The target was SdhE from Ichthyocystis, an assembly factor of a family that helps attach FAD to succinate dehydrogenase. The site was a mostly helical surface, with hydrophobic side chains lying beside a run of acidic ones.

Target sequence: MIEDDLRRLRWRCRRGMLELDIVLSEFLDDHASSLTEQQVGFLLRFLEFPDPYIFNALFSGCFSSGDPEVDSIIAMIK

Starting antibody Fv: VH: QVQLEQSGAEVKKPGSSVKVSCKASGPDLDPYPVSWVRQAPGQGLEWMGRINVNYGIANYAQKFQGRVTFTADKSTATSYMELRSLKSEDTAVYYCARTEELDRSLEIGVWGLGTTVTVSS VL: DIVMTQSPLSLPVIPGEPASISCRSSQSLLRSSGKNYLDWYLQKPGQSPQLLIYLASKRFSGVPDRFSGSGSGTDFTLTISRVEAEDVGVYYCLQSNWLSPSTFGGGTKLEIK

Here is the predicted structure of the unmutated complex.
């Protein structure tokens, strides 16, 4: 089961930037029970990026990481 | 009670730029994001964007992308909006407003009194 | 951008009677959390705007209970149960989803008949 991965994911979603903390925590509250292991992996990869990158990915109108797997997670959060 | 003090009225020529300041004061100066909103004479409210004052990162309405820059100085609790390449259509009152967190939502709560910017040839 | 359409543009009222203001969005403001990201503001003559209602139906601190918000998805209503003279001004809705640029409605001017 992915319960340890979900605990790690919640830890990684605490960024210390107000906008990110709100968006990511609410996304996990809504979706954590339905995420596949593959989607958890894509999300952990996305959260490896620095906060300014994550901010631009989520709050800019047009953004593409160049990675379809990461882009699929960005679309789920938005 | 946080209060927002904005810089004074400005008269500008087309093609120039303007920089409006917004200073927070009061007992609770936690660095919540600052929103900028303008209102042309006799017109409605127009959202310009929001800045995270801790990180200096902003997002802008598409209409203003490339023409506006938000900055912040945490040491003075002051944020700034600079609008470049001014046109007569930019004549408006420019408000700053402090964003508050209500029920995990970012809401525009405390407003400054506005700064009148007049662009005329 | 999400387009916010308010009606009516002008609303003359008799003090003591109810008033309703409509706001429609070009896209749903309801997210998977069950929240509707729609706010209502009042701008009294000569003043800065003030928040009345957030998340479609929640009254901001200090707002009288004669103000209420309702609706979901794309159609929202602000209701004033008994209009008072001090309620005059322009009412704006705002789509407040911080994941995209926010947009205001065009405004509804409430005035005493």
């Amino acid at each position: 089961m992915i319960e340890d991965d979900l605990r790690r994911l919640r830890w990684r979603c605490r960024r210390g930037m107000l906008e990110l903390d709100i968006v990511l925590s609410e996304f996990l509250d809504d979706h954590a029970s339905s995420l596949t292991e593959q989607q958890v992996g894509f999300l952990l990869r996305f959260l490896e990026f620095p906060d300014p990158y994550i901010f631009n990915a989520l709050f800019s109108g047009c953004f593409s990481s160049g990675d379809p797997e990461v882009d699929s997670i960005i679309a789920m959060i938005k | 009670q946080v209060q927002l003090e904005q810089s004074g009225a400005e008269v500008k020529k087309p093609g120039s730029s303007v920089k409006v300041s917004c200073k927070a004061s009061g007992p609770d100066l936690d660095p919540y994001p600052v929103s900028w909103v303008r209102q042309a004479p006799g017109q409605g409210l127009e959202w310009m964007g929001r800045i995270n004052v801790n990180y200096g990162i902003a997002n802008y309405a598409q209409k203003f992308q490339g023409r506006v820059t938000f900055t912040a100085d945490k040491s003075t609790a002051t944020s700034y909006m600079e609008l470049r390449s001014l046109k007569s259509e930019d004549t408006a009152v420019y408000y700053c407003a402090r964003t508050e967190e209500l029920d995990r939502s970012l809401e525009i709560g405390v407003w400054g009194l506005g700064t009148t910017v007049t662009v005329s040839s | 951008d999400i387009v916010m359409t308010q009606s009516p543009l002008s609303l003359p009222v008799i003090p003591g009677e109810p008033a309703s203001i409509s706001c429609r969005s070009s896209q749903s403001l309801l997210r998977s959390s069950g929240k509707n990201y729609l706010d209502w503001y009042l701008q009294k003559p000569g003043q800065s705007p003030q928040l009345l209602i957030y998340l479609a139906s929640k009254r901001f601190s200090g707002v009288p209970d004669r103000f209420s918000g309702s609706g979901s998805g794309t159609d929202f209503t602000l209701t004033i149960s008994r209009v008072e003279a001090e309620d005059v001004g322009v009412y704006y809705c705002l789509q407040s989803n911080w994941l995209s640029p926010s947009t205001f409605g065009g405004g509804t001017k409430l005035e005493i008949k």

Residues are numbered sequentially along each chain, not by an antibody scheme. Binder residues are labelled heavy-chain or light-chain, and their partners belong to the target. All structures and outcomes here were computed, not measured, and real binding may differ. The starting Fv served as the first lead.

## Round 1: heavy-chain Y55 and E101

Heavy-chain Y55→W together with E101→D was predicted to be a large step back from the current lead. Y55, in CDR-H2, had rested against target M17, and E101, in CDR-H3, against target I22. The variant could not be placed reliably. A bulkier ring or a shorter acid might have spoiled the fit, but the pairing left their effects inseparable.

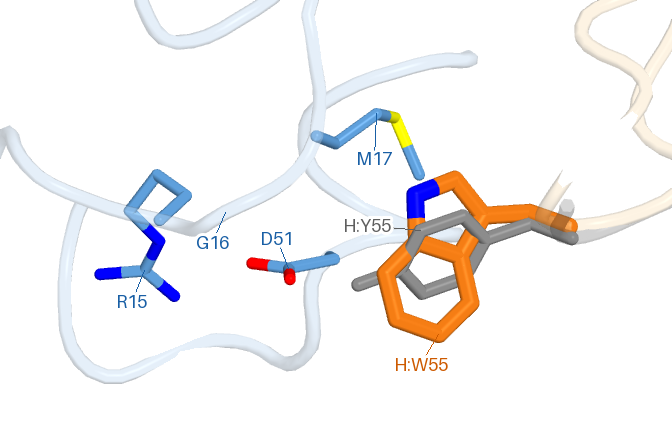
Heavy-chain Y55→W near target G16 and M17, with the variant laid onto the earlier pose, the old side chain gray, the new one orange and target residues blue. Each close-up shows one of several predicted models, with close polar atoms joined by dashes; the discussion ignores those that don't recur across predictions.

## Round 2: heavy-chain I57

After heavy-chain I57→A, the binder was expected to bind more loosely. This CDR-H2 isoleucine had covered target P52 and F55. The variant's position was uncertain, but a lone methyl group was probably too small to fill that hydrophobic patch.

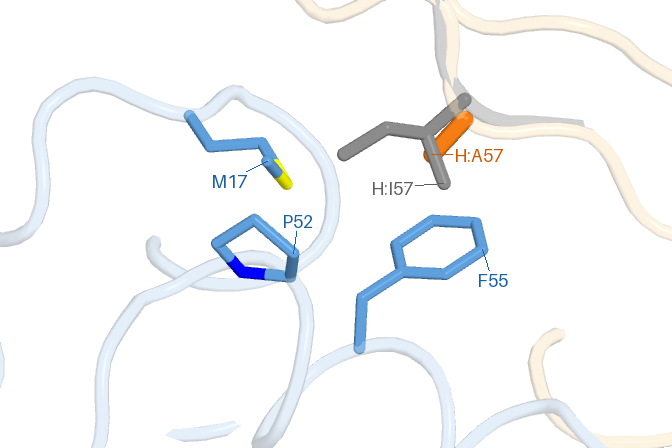
Heavy-chain I57→A by target M17, P52 and F55, overlaid on the earlier pose.

## Round 3: heavy-chain R104

According to the model, heavy-chain R104→K probably lowered affinity. The CDR-H3 arginine had formed a salt bridge with target D29, and no dependable pose emerged with lysine. Since the charge was conserved, arginine's reach or its broad, hydrogen-bonding guanidinium group seemed to matter.

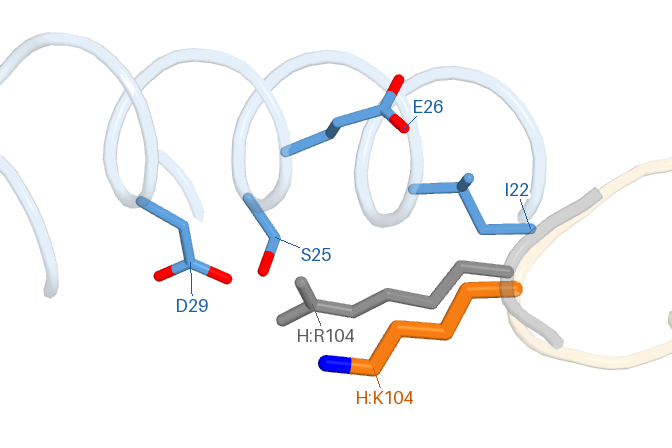
Heavy-chain R104→K near target S25, E26 and D29.

## Round 4: heavy-chain R104

Heavy-chain R104→M gave a large predicted regression from the current lead. Methionine kept a long side chain but offered neither charge nor a hydrogen-bond donor to target D29. The pose was unresolved, though a nonpolar group would be a poor replacement beside a carboxylate.

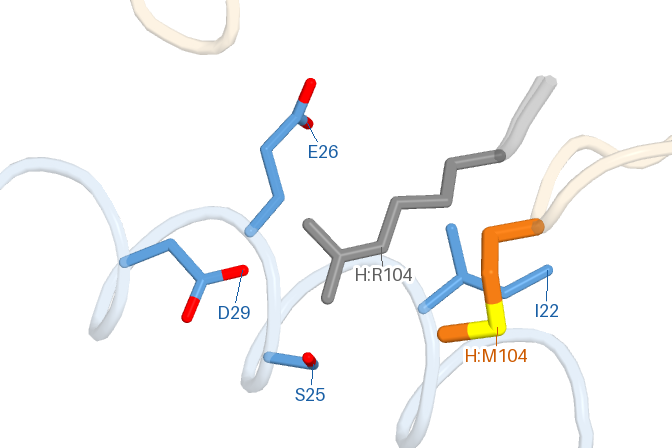
Heavy-chain R104→M near target S25, E26 and D29.

## Round 5: heavy-chain Y55 and light-chain R31

After heavy-chain Y55→S and light-chain R31→Y, the binder was expected to bind far more loosely. Y55 had lain against target M17, while R31, in CDR-L1, had hydrogen-bonded to the backbone of target I77 and K78. The model found no convincing arrangement. Losing either the aromatic surface or the arginine's donors could have been responsible.

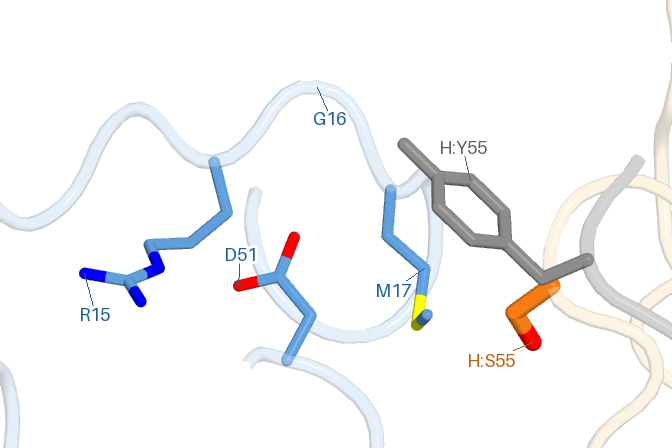
Heavy-chain Y55→S by target G16 and M17, overlaid on the earlier pose.

## Round 6: light-chain S32

In the model, light-chain S32→Y left affinity about the same. The CDR-L1 serine had hydrogen-bonded to target D30. Tyrosine instead lay against target F27, D30, H31 and I77, and hydrogen-bonded to the I77 backbone. The broader contact may only have offset the lost bond, and the mutation was not kept.

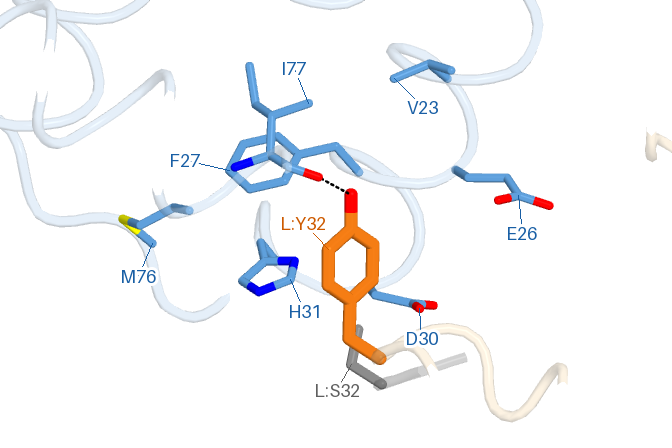
Light-chain S32→Y among target F27, D30, H31 and I77.

## Round 7: light-chain S33

Light-chain S33→T was a predicted setback relative to the current lead. The serine, also in CDR-L1, had sat against target E26. Threonine's placement remained uncertain, but its extra methyl group may have crowded the approach or disturbed the loop.

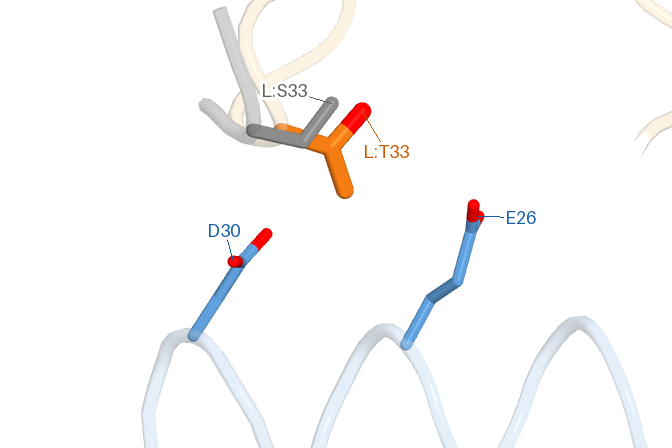
Light-chain S33→T beside target E26 and D30.

## Round 8: heavy-chain R104 and light-chain S32

With heavy-chain R104→K and light-chain S32→R, the binder was expected to hold the target less tightly. The original residues had engaged target D29 and D30, respectively, and the variant had no trustworthy pose. R104→K had already been unfavorable alone, and adding a positive charge near D30 did not rescue it.

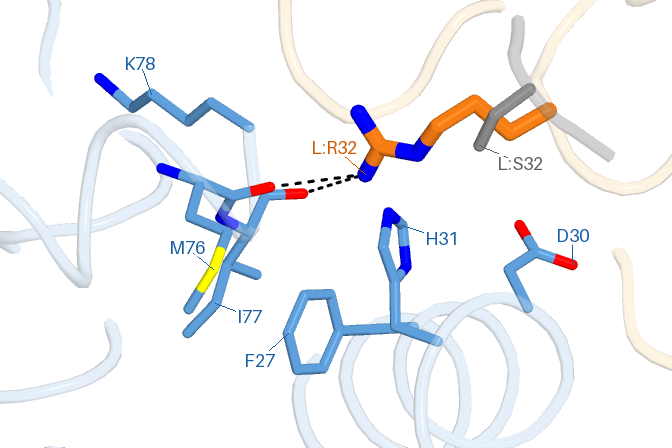
Light-chain S32→R near target D30, H31 and I77.

## Round 9: heavy-chain R104

The model suggested that heavy-chain R104→Q reduced affinity. Glutamine could donate hydrogen bonds, but it was shorter and unable to replace the salt bridge to target D29. Again the pose was uncertain. Taken with lysine and methionine, the result implied a need for arginine's combination of charge, reach and polar geometry.

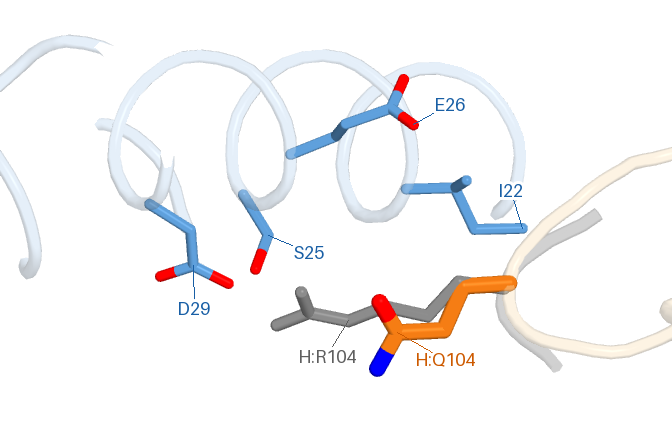
Heavy-chain R104→Q near target S25, E26 and D29.

## Round 10: heavy-chain P33 and light-chain S102

Heavy-chain P33→I with light-chain S102→L was a predicted improvement on the current lead. In CDR-H1, proline had touched target L18, whereas isoleucine reached both L18 and E19. Light-chain position 102, in CDR-L3, made no lasting target contact with either residue.

Heavy-chain P31 and E101 also gained contact with target L18 as heavy-chain Y32 lost it, and heavy-chain N59 met target F55. Better coverage of the hydrophobic L18 was a plausible explanation, but neither mutation was tested alone. Both were carried forward.

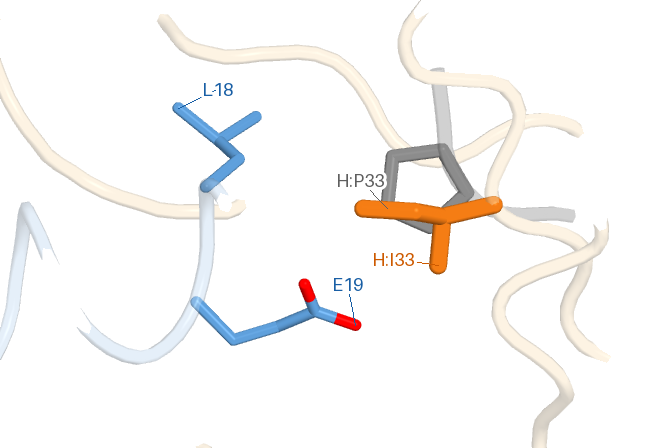
Heavy-chain P33→I beside target L18 and E19.

## Round 11: light-chain S100

After light-chain S100→R, the binder was expected to bind more tightly, and the mutation joined the lead. Neither residue at this CDR-L3 position touched the target consistently, so contacts did not explain the gain. Longer-range attraction to the acidic site, or an effect on loop shape, remained possibilities.

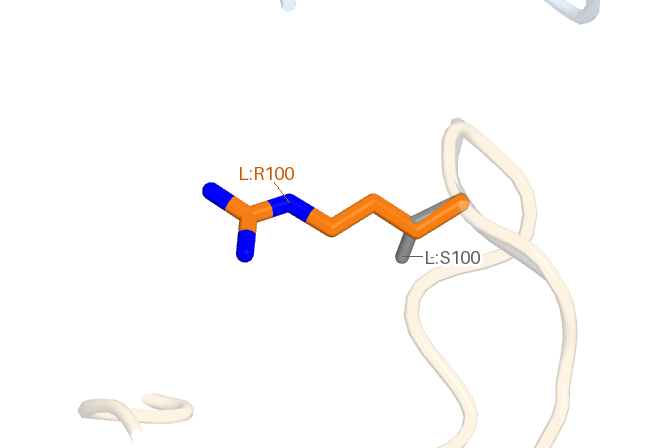
Light-chain S100→R, with no target residue near enough to draw.

## Round 12: light-chain W98

By the model's estimate, light-chain W98→R weakened binding. In the current lead, this CDR-L3 tryptophan lay against target E19, V23 and F59, whereas arginine met I22 and V23. Heavy-chain P31 and I33 lost their hold on target L18, and I33 also left E19.

New contacts, including a salt bridge from light-chain R31 to target D30, did not compensate. A flexible, charged side chain probably suited this largely hydrophobic surface less well than the ring.

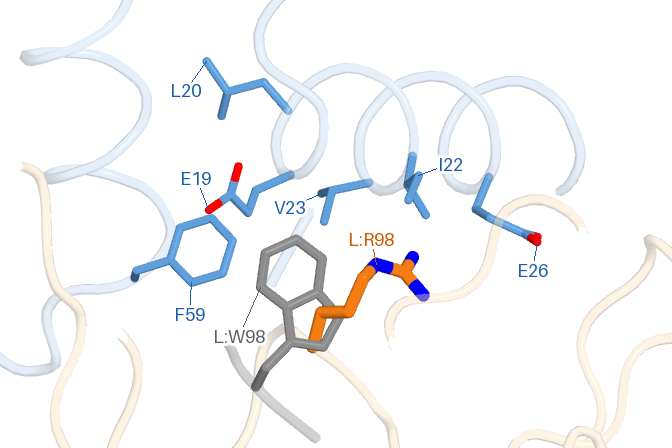
Light-chain W98→R among target E19, I22, V23 and F59.

## Round 13: heavy-chain E101

Heavy-chain E101→I marked a predicted decline from the current lead. Glutamate and isoleucine both touched target L18 and I22, so the contacts offered no explanation. Hydrophobic neighbors evidently did not guarantee a benefit from a hydrophobic replacement, perhaps because a branched side chain suited the loop less well.

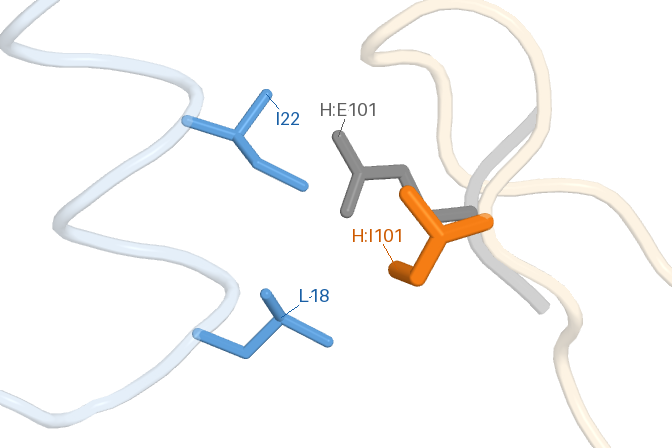
Heavy-chain E101→I beside target L18 and I22.

## Round 14: heavy-chain I33 and A58

After heavy-chain I33→Y and A58→I, binding was expected to be much weaker. I33 had fitted against target L18 and E19, while A58, in CDR-H2, had only grazed target F55. The variant could not be positioned with any certainty. Both mutations added bulk, and either might have caused crowding.

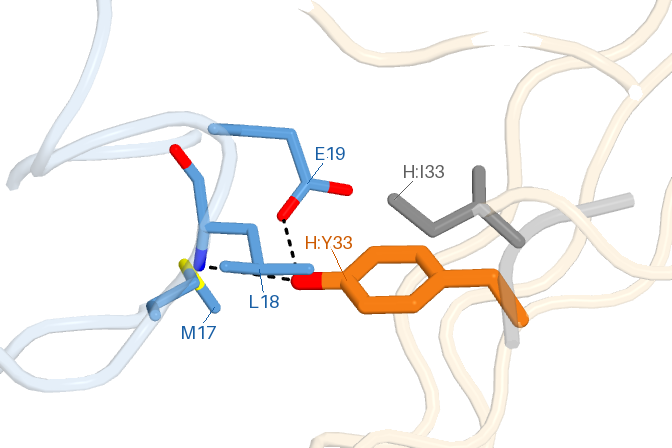
Heavy-chain I33→Y near target M17, L18 and E19.

## Round 15: light-chain W98

The model indicated that light-chain W98→I sharply lowered affinity. Tryptophan had reached target E19, V23 and F59, but isoleucine made no sustained contact. Light-chain R31 and Y37 gained packing against target E26 while light-chain S33 lost it. R31 also lost its bond to the target I77 backbone, and heavy-chain I33 left target E19. In this lead, the large ring apparently helped to seat the surrounding loops.

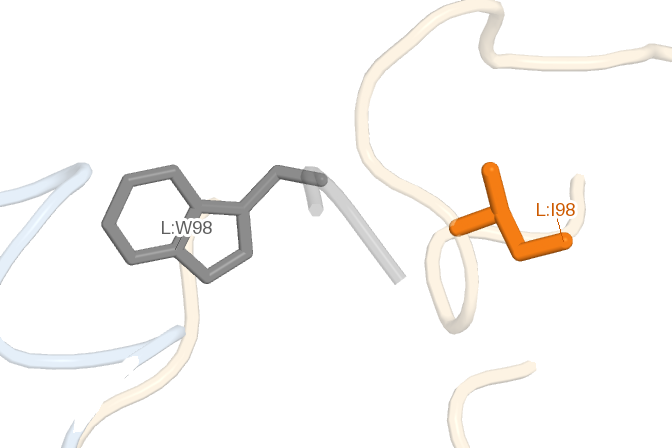
Light-chain W98→I, with the old binder laid onto the new pose and no target residue near enough to draw.

## Round 16: heavy-chain I57

Heavy-chain I57→L was a predicted advance on the current lead and was kept. Leucine retained the contacts with target P52 and F55 and added M17. Heavy-chain R50 gained contact with target F59, while heavy-chain N59 left target F55. Because leucine branches farther from the backbone, it probably spread better across the patch that alanine had been too small to cover.

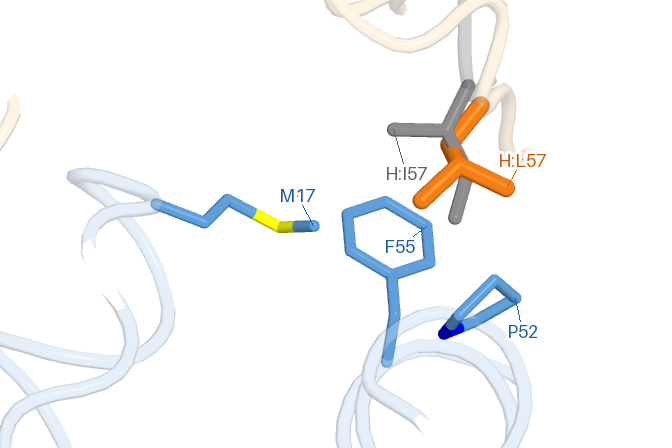
Heavy-chain I57→L against target M17, P52 and F55.

## Round 17: heavy-chain E100

After heavy-chain E100→I, the binder was expected to bind about as before, and the lead was unchanged. Neither side chain at this CDR-H3 position engaged the target steadily. Elsewhere, heavy-chain R50 gained a salt bridge to target E19 and light-chain S33 lost a hydrogen bond to target E26, changes that may have cancelled.

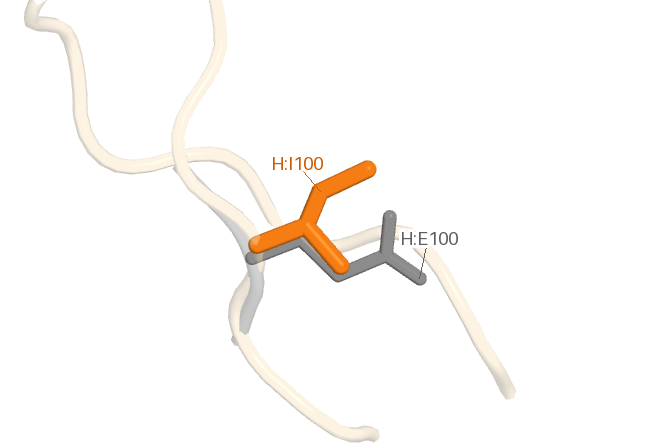
Heavy-chain E100→I, with no target residue near enough to draw.

## Round 18: light-chain W98

According to the model, light-chain W98→I, now made in the lead carrying heavy-chain L57, left affinity roughly unchanged and was not adopted. Here tryptophan only brushed target F59, and isoleucine again had no persistent partner. Heavy-chain N59 gained contact with target F55 and F59, and light-chain R31 with E26, while heavy-chain P31, I33 and R50 lost L18, E19 and F59, respectively.

The contrast with round 15 suggested that the ring mattered less once it was scarcely engaged. A mutation's predicted cost could depend on the rest of the design.

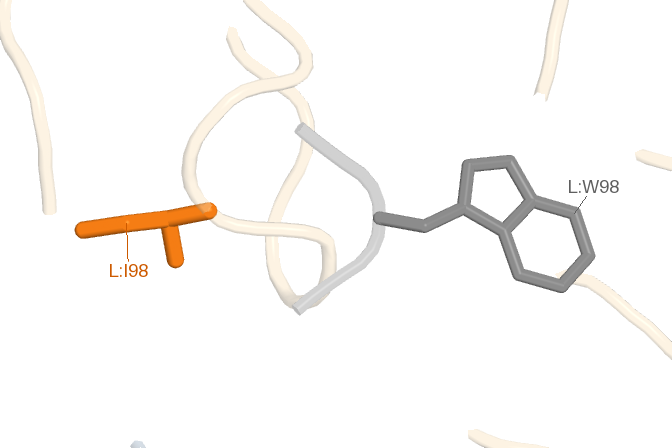
Light-chain W98→I, shown with the old binder overlaid on the new pose and no target residue within drawing range.

## The resulting design

The best design was the lead from round 16, carrying heavy-chain P33→I and I57→L and light-chain S100→R and S102→L. It was predicted to bind far better than the starting Fv, although confidence in its interface was only moderate.

Final sequence: VH: QVQLEQSGAEVKKPGSSVKVSCKASGPDLDPYIVSWVRQAPGQGLEWMGRINVNYGLANYAQKFQGRVTFTADKSTATSYMELRSLKSEDTAVYYCARTEELDRSLEIGVWGLGTTVTVSS VL: DIVMTQSPLSLPVIPGEPASISCRSSQSLLRSSGKNYLDWYLQKPGQSPQLLIYLASKRFSGVPDRFSGSGSGTDFTLTISRVEAEDVGVYYCLQSNWLRPLTFGGGTKLEIK

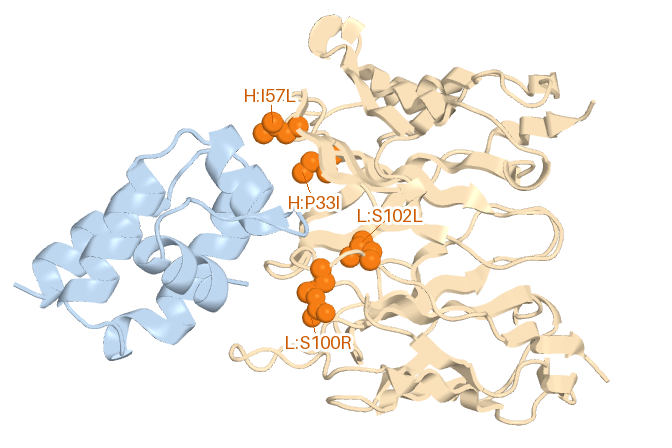
The final complex, with the target pale blue, the binder pale orange and side chains that differ from the start as orange spheres.

## What the target favored

On the hydrophobic surface, the predictions favored well-fitted aliphatic side chains. Heavy-chain L57 spanned target M17, P52 and F55, with Y55 alongside M17. Heavy-chain I33, which arrived with light-chain L102, joined heavy-chain P31, E101 and L106 around target L18. Light-chain L99, never varied, covered target V23, L58 and F59.

Along the acidic stretch, the predictions favored positive charges and hydrogen-bond donors. Heavy-chain R104 paired with target D29 and bonded to S25. Light-chain S33, K35 and Y37 converged on target E26, light-chain S32 met D30, and heavy-chain N52 met E19. Light-chain R31 held the backbone of target I77 and K78, while light-chain R100 helped without direct contact.

The predictions argued against replacing heavy-chain R104, even with lysine, shrinking heavy-chain position 57, or putting branched residues at heavy-chain 101 or light-chain 33. Tryptophan remained the safest choice at light-chain 98, especially when it lay against target V23 and F59.